# Side-chain swaps in a minibinder against a DUF45 protein

The target is a DUF45 domain-containing protein from a Bacteroidales bacterium: MLRYYRKLTRELIERSFPLLKGKKILIGMAPLNFYAFSIWLPPFMRLMVFSTKTRRFDKPAIKGLVVHELCHQERYMRIGALKYLGFSVKYVVSRKARAAEEKSTDRLTIEKGFGWELFRLTEITHNDRKNKKTNDLYMSPGEIRSYSENLGKWNAAS

The starting minibinder has 64 residues: MYLASDDKKAFKFIAGIVRAYARVMLKNGGKFNEDTLKELIRELKKVASEFSDSSSAFEFELLN

Computed backbone of the complex, before any changes:
């Protein structure tokens, strides 16, 4: 599973995240109760950890998850280390800051042309009743589709 | 980050990672090289062992 995430992440950076080329990124797998997280350990290391619970996701949903986490990494890089450190504290302590970051990351995912994959991911996560307390941190499936269509970037590869 | 309904373990794991990174960087005078990376991965595995009986299920690999 880790090798699949590693291979997919390498391919996506090459095609869609040129700003992340050559950056030191550690890919992890963990049997924890989350789907994924991204952190930057300035100034040297970036970490992306994926949950073993995503083994059951279909390939488009996994791709949506990886792109979403890569979009976090791109956003961190654009704001720089000092602002990232301040942001990371706000993210932990403020639900409003978490929602703002996650929705901005979802918008960037769609803007990069991955709205369909993010939609597939979000259909799984928003239909899981265990997630009802966290679902409003993210764009809903309907919001993802609408935003994708408004940008002319809805690509349902059925 | 993509969270599930009980995300307390995720934040505790992240906090452990940040502490391990800070310890490794302070010990090495802020230098980051291959030896520092190997030490960090070892410390991340120690953090992981606090969160699961199956610490071998935690895996970390450099992308390149």

The binder's N-terminal M1 and Y2 reach in among the target's H68, H72, E102 and Y138. Its first helix lies across the target's F37, I39 and L41, and its C-terminal strand pairs with the target's I25 to M29.

All structures and effects on binding here come from a computer model, with nothing measured. Each design is built on and compared with the incumbent, the best so far.

## V18R

Q: What happens when V18, in the first helix, becomes arginine?

A: The calculation favors it, making this the incumbent. Valine only grazes the target's L41. Arginine lies along the target's I39 and hydrogen bonds to Y84 and the W40 backbone, so its reach and polar tip probably explain the gain.

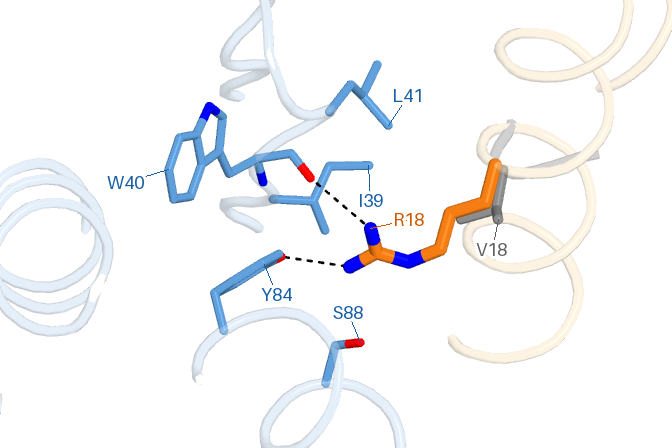
V18R near the target's I39, W40 and Y84, with the old side chain gray, the new one orange and target residues blue. In every panel, a dashed line is a polar contact in that particular model; the discussion ignores those that don't recur across predictions.

## L3Y, S5T, F13V

Q: How do L3Y and S5T, in the N-terminal loop, fare with F13V in the first helix?

A: They come out behind in the prediction. Position 3 loses its backbone hydrogen bond to the target's Y138, and position 5 trades the target's K130 and N131 for R98 and L137. Valine loses the ring's contact with the target's L32 and F37. Any of these could be responsible.

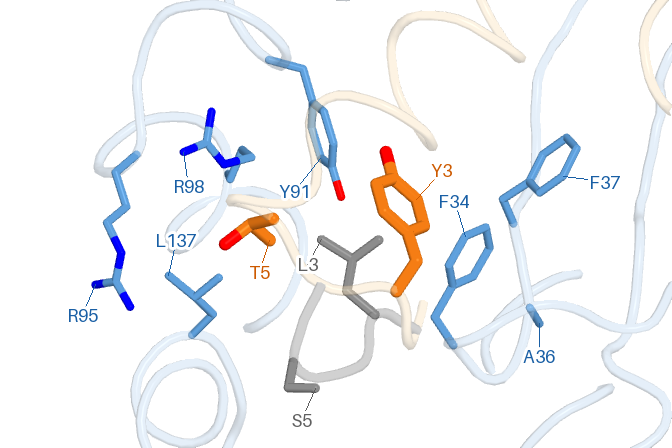
L3Y and S5T, with the target's F34, Y91, R98 and L137.

## I17Y

Q: What does tyrosine do in place of the first helix's I17?

A: It is predicted to be harmful. Isoleucine nestles among the target's F37, I39, L41 and L47, whereas tyrosine keeps only F37 and L47. The binder's R18 also loses its bond to the target's W40. This hollow seems to suit a compact, nonpolar side chain.

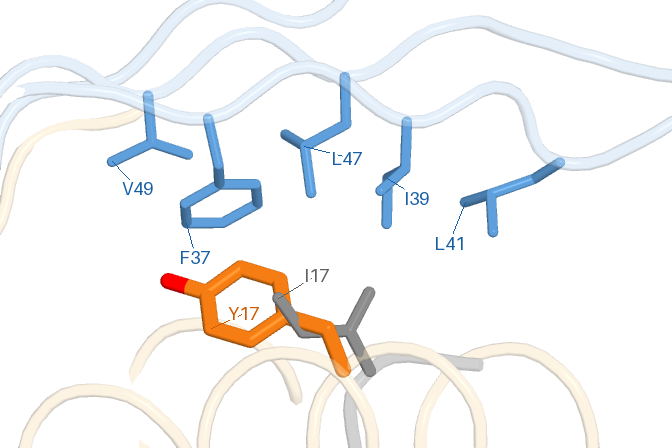
I17Y among the target's F37, I39, L41 and L47.

## L3F, L40F, F51L, A57L

Q: What follows from L3F and A57L in loops, plus L40F and F51L in the second helix?

A: The prediction is level, so the incumbent stays. F3 and F40 pick up the target's Y91 and L41 respectively, and L57 still touches its P31. However, the binder's M1 and S5 each lose a backbone hydrogen bond, so gains and losses may cancel.

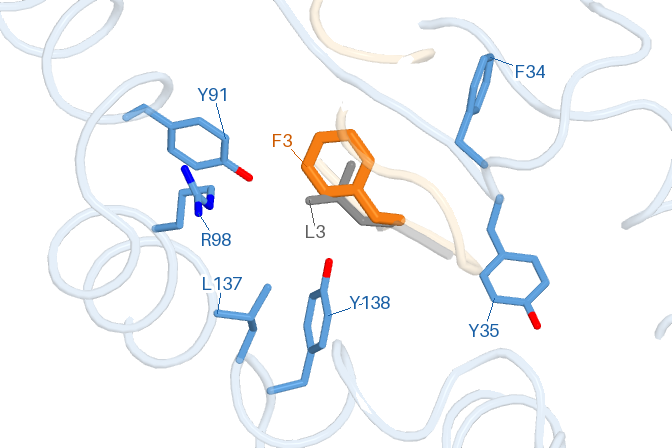
L3F near the target's Y91 and Y138.

## M1R, D6I, E61F

Q: How does the N-terminal pair M1R and D6I do with E61F in the strand?

A: The calculation strongly disfavors it. Methionine rests against the target's F37 and Y91, its backbone bonded to H68, H72, E102 and Y138. Arginine replaces all that with a backbone bond to the target's E69. I6 meets the target's R98, while F61 forfeits a salt bridge to its R6. The disrupted terminus is a likely, though unisolated, cause.

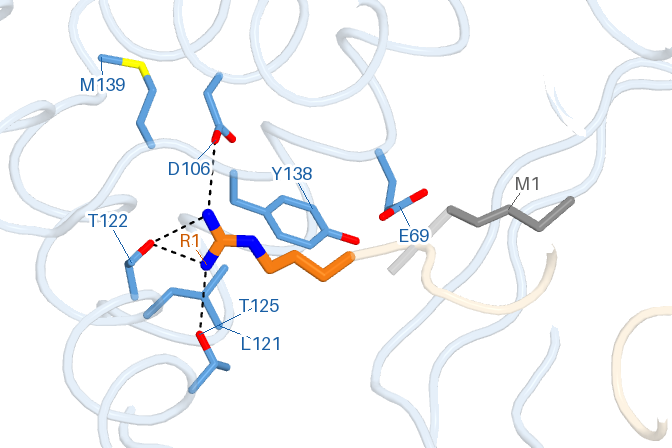
M1R, with the old binder laid onto the new pose, near the target's E69, D106 and Y138.

## S5G, K9R, D53V, F58P

Q: Where do the loop swaps S5G, D53V and F58P, with K9R in the first helix, leave us?

A: Ahead in the prediction, with a new incumbent. Unlike aspartate, V53 engages the target's P31, L32 and N33, including a backbone hydrogen bond to P31. R9 reaches the target's N33, G5 bonds to its T134 instead of N131, and P58 retains only its A30. The credit belongs to the set.

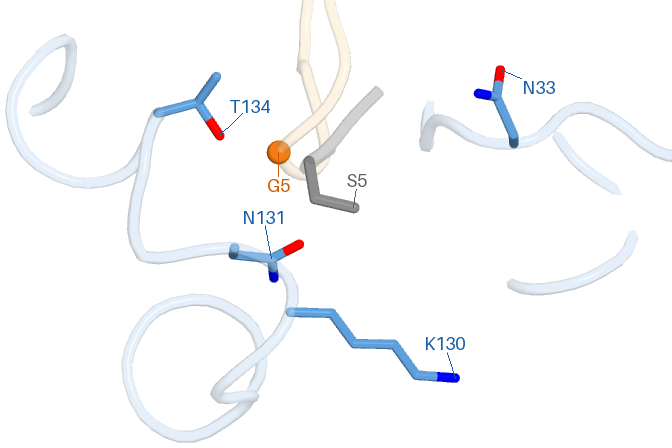
S5G beside the target's K130, N131 and T134.

## M1K, Y21F, G30D, F60S

Q: What comes of combining M1K, Y21F, G30D and F60S?

A: The design falls far behind in the prediction, and the model cannot place it reliably. The swaps put charge at the nonpolar M1, remove the hydroxyl with which Y21 bonds to the target's L41 and P42 backbone, and strip the strand's F60 ring from the target's L26, G28 and L47. G30D adds charge near the target's F44. Blame cannot be apportioned.

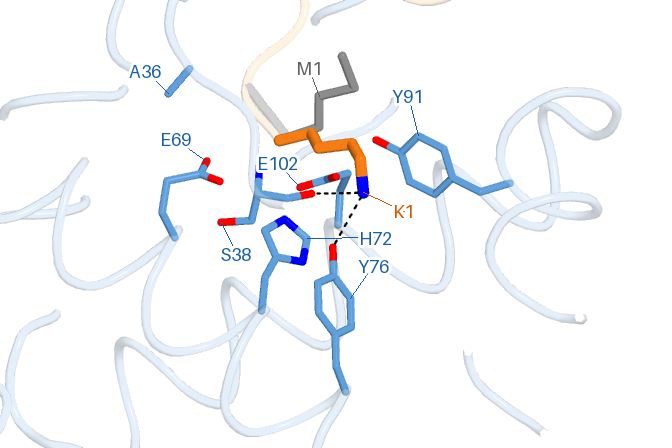
M1K, with the target's E69, H72, Y91 and E102.

## D6G

Q: Does removing the side chain of loop residue D6 matter?

A: It is predicted to be harmless but no help, and is not kept. Aspartate only brushes the target's N33, and glycine is similarly peripheral, so there seems little to lose.

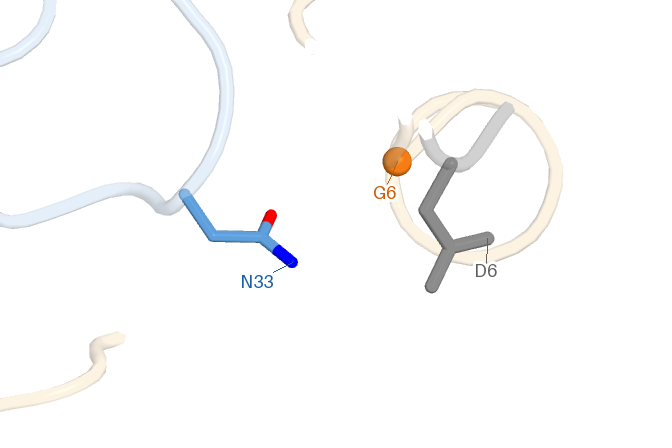
D6G beside the target's N33.

## P58L

Q: What about leucine at P58, just before the strand?

A: This swap is disfavored by the calculation. Both residues touch the target's A30, but the binder's V53 loses its hold on the target's P31 and N33. Proline's rigidity may help position this loop.

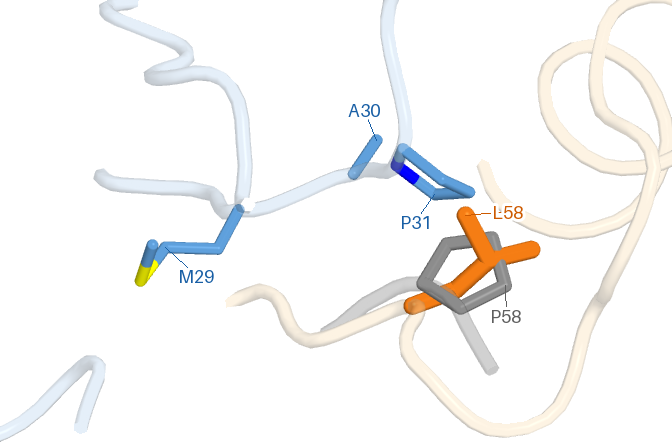
P58L next to the target's M29, A30 and P31.

## A10P, F13P, L40F, E50K

Q: How do A10P and F13P in the first helix fare with L40F and E50K in the second?

A: The prediction puts them behind. P10 still meets the target's F34, but P13 abandons its L32, F34 and F37. F40 reaches the target's L41, and position 50 stays uninvolved. Proline tends to disrupt helices, and losing the F13 ring again accompanies a setback.

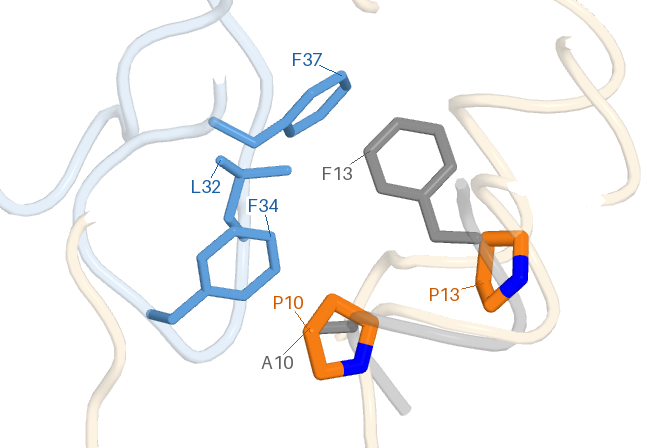
F13P and A10P, with the target's L32, F34 and F37.

## R18Q, L37F, L40M

Q: What results from R18Q alongside L37F and L40M in the second helix?

A: Together they are predicted to be harmful. Glutamine touches the target's I39 but lacks arginine's hydrogen bonds to W40 and Y84. The binder's F37 and M40 both settle against the target's M45, apparently without compensating. This fits the idea that position 18 needs reach as well as polarity.

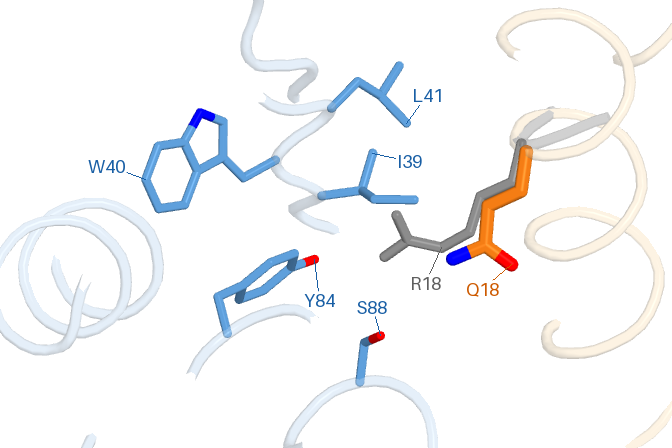
R18Q near the target's I39, W40 and Y84.

## F32M, L40F, S54G

Q: How does L40F perform with the loop swaps F32M and S54G?

A: The trio is favored by the calculation and becomes the incumbent. Where L40 merely skims the target's M45, F40 covers L26, L41 and M45. M32 keeps the target's F44 and M45 but releases K24, and position 54 remains marginal. Fuller hydrophobic packing may help, although L40F brings no overall gain in its earlier combinations.

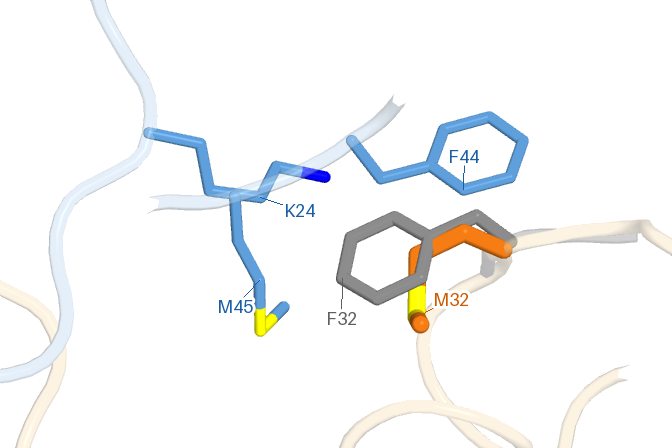
F32M beside the target's K24, F44 and M45.

## M25L

Q: Does leucine differ from methionine at M25 in the first helix?

A: The prediction is essentially unchanged, so M25 stays. Both lean on the target's F44, which appears to accept either nonpolar shape.

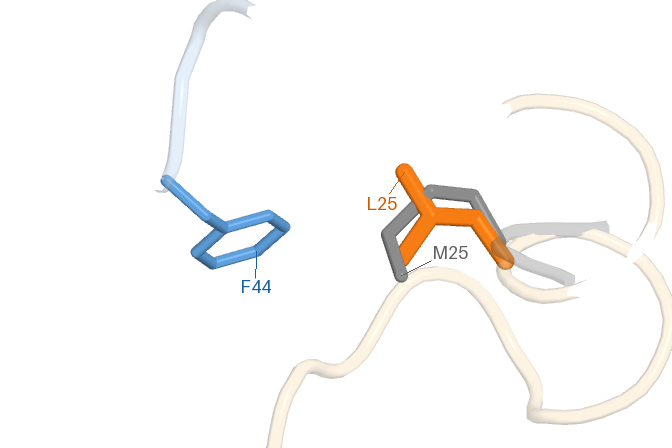
M25L against the target's F44.

## Y2R, L3V, A4E, I14K

Q: What do Y2R, L3V and A4E at the N-terminus achieve with I14K in the first helix?

A: They tie with the incumbent in the prediction and are dropped. R2 preserves backbone pairing with the target's Y35 and A36 and adds a salt bridge to D106. V3 keeps the bond to the target's Y138. E4 bridges to the target's K53 and K130, but sits near the like-charged D128. K14 still lies on the target's F37 and I39. Repulsion and the cost of shedding water may offset the new bridges.

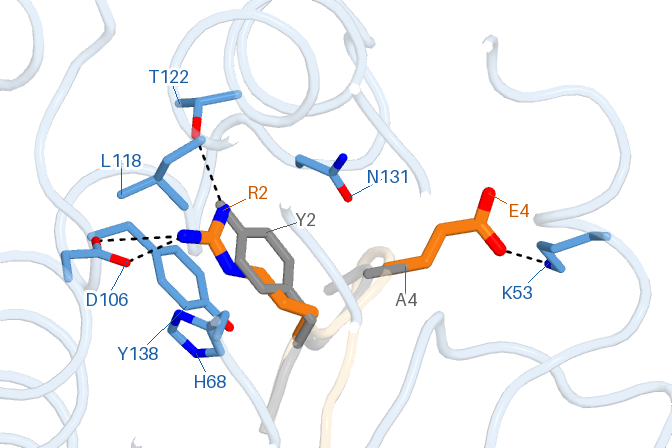
Y2R and A4E, with the target's K53, H68 and D106.

## F51N, A57G, L63F

Q: What is the effect of F51N in the second helix, with A57G and L63F in loops?

A: The predicted harm is large. Positions 51 and 57 lose only faint contacts, though glycine may loosen the loop. F63 reaches the target's I13, but loses leucine's packing and backbone hydrogen bond with R6. The ring may fit poorly, but the contacts do not clearly explain so steep a fall.

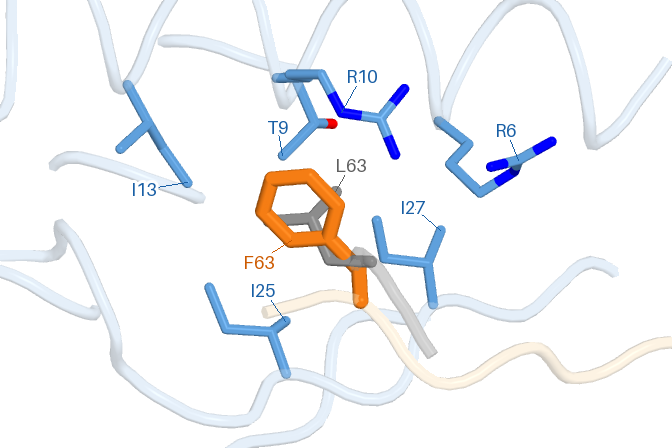
L63F among the target's R6, T9, R10, I13, I25 and I27.

## S55D

Q: What does a negative charge do at loop residue S55?

A: The calculation is indifferent, and the incumbent stands. Neither serine nor aspartate makes lasting contact with the target, which probably explains the tolerance.

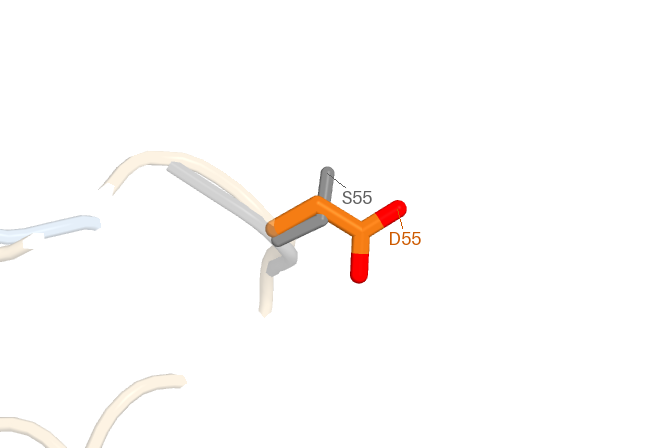
S55D, with no target residue close enough to draw.

## I14V, E61F, L63I, N64S

Q: How does I14V in the first helix fare with the C-terminal E61F, L63I and N64S?

A: The set is predicted to be neutral and is not adopted. V14 retains the target's F37 and I39. F61 and I63 keep their backbone pairing with the target's I27 and I25, although both lose hydrogen-bonding or ionic links to R6. S64 gives up only glancing contact. The binder's E61 salt bridge thus looks dispensable here.

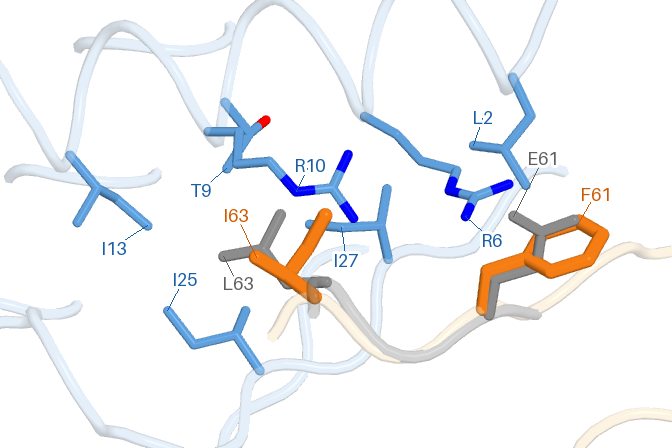
L63I and E61F, with the target's R6, R10, I25 and I27.

## The best design

The best design has this sequence: MYLAGDDKRAFKFIAGIRRAYARVMLKNGGKMNEDTLKEFIRELKKVASEFSVGSSAPEFELLN

It carries S5G, K9R, V18R, F32M, L40F, D53V, S54G and F58P, and comes out far ahead of the start in the prediction, with a confidently modelled interface.

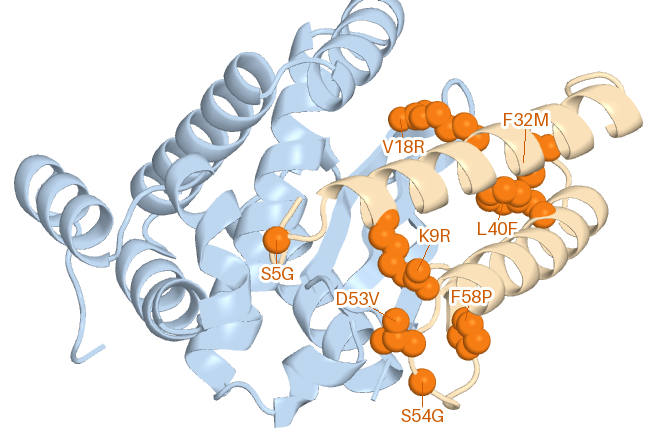
The final complex, with the target pale blue, the binder pale orange and side chains that differ from the start as orange spheres.

## What this target wants

The predictions favor keeping the binder's M1 against the target's F37 and Y91, with the N-terminal backbone hydrogen bonded in place. Along the first helix they favor an aromatic F13, a compact hydrophobic I17, and a long R18 reaching the target's W40 backbone and Y84. Y21 supplies further hydrogen bonds. Positions 17 and 18 have the clearest support, because each is tested alone.

Elsewhere, the predictions favor nonpolar side chains at binder positions 32, 40 and 60, proline at 58 supporting V53, and an aliphatic residue at 63, with the strand's backbone pairing intact. Binder positions 6, 14, 25 and 55 tolerate some change.

The calculation disfavors tyrosine at 17 and leucine at 58. On evidence from combined swaps, it also argues against positive side chains at 1, prolines in the first helix and phenylalanine at 63. Extra salt bridges do not guarantee stronger predicted binding.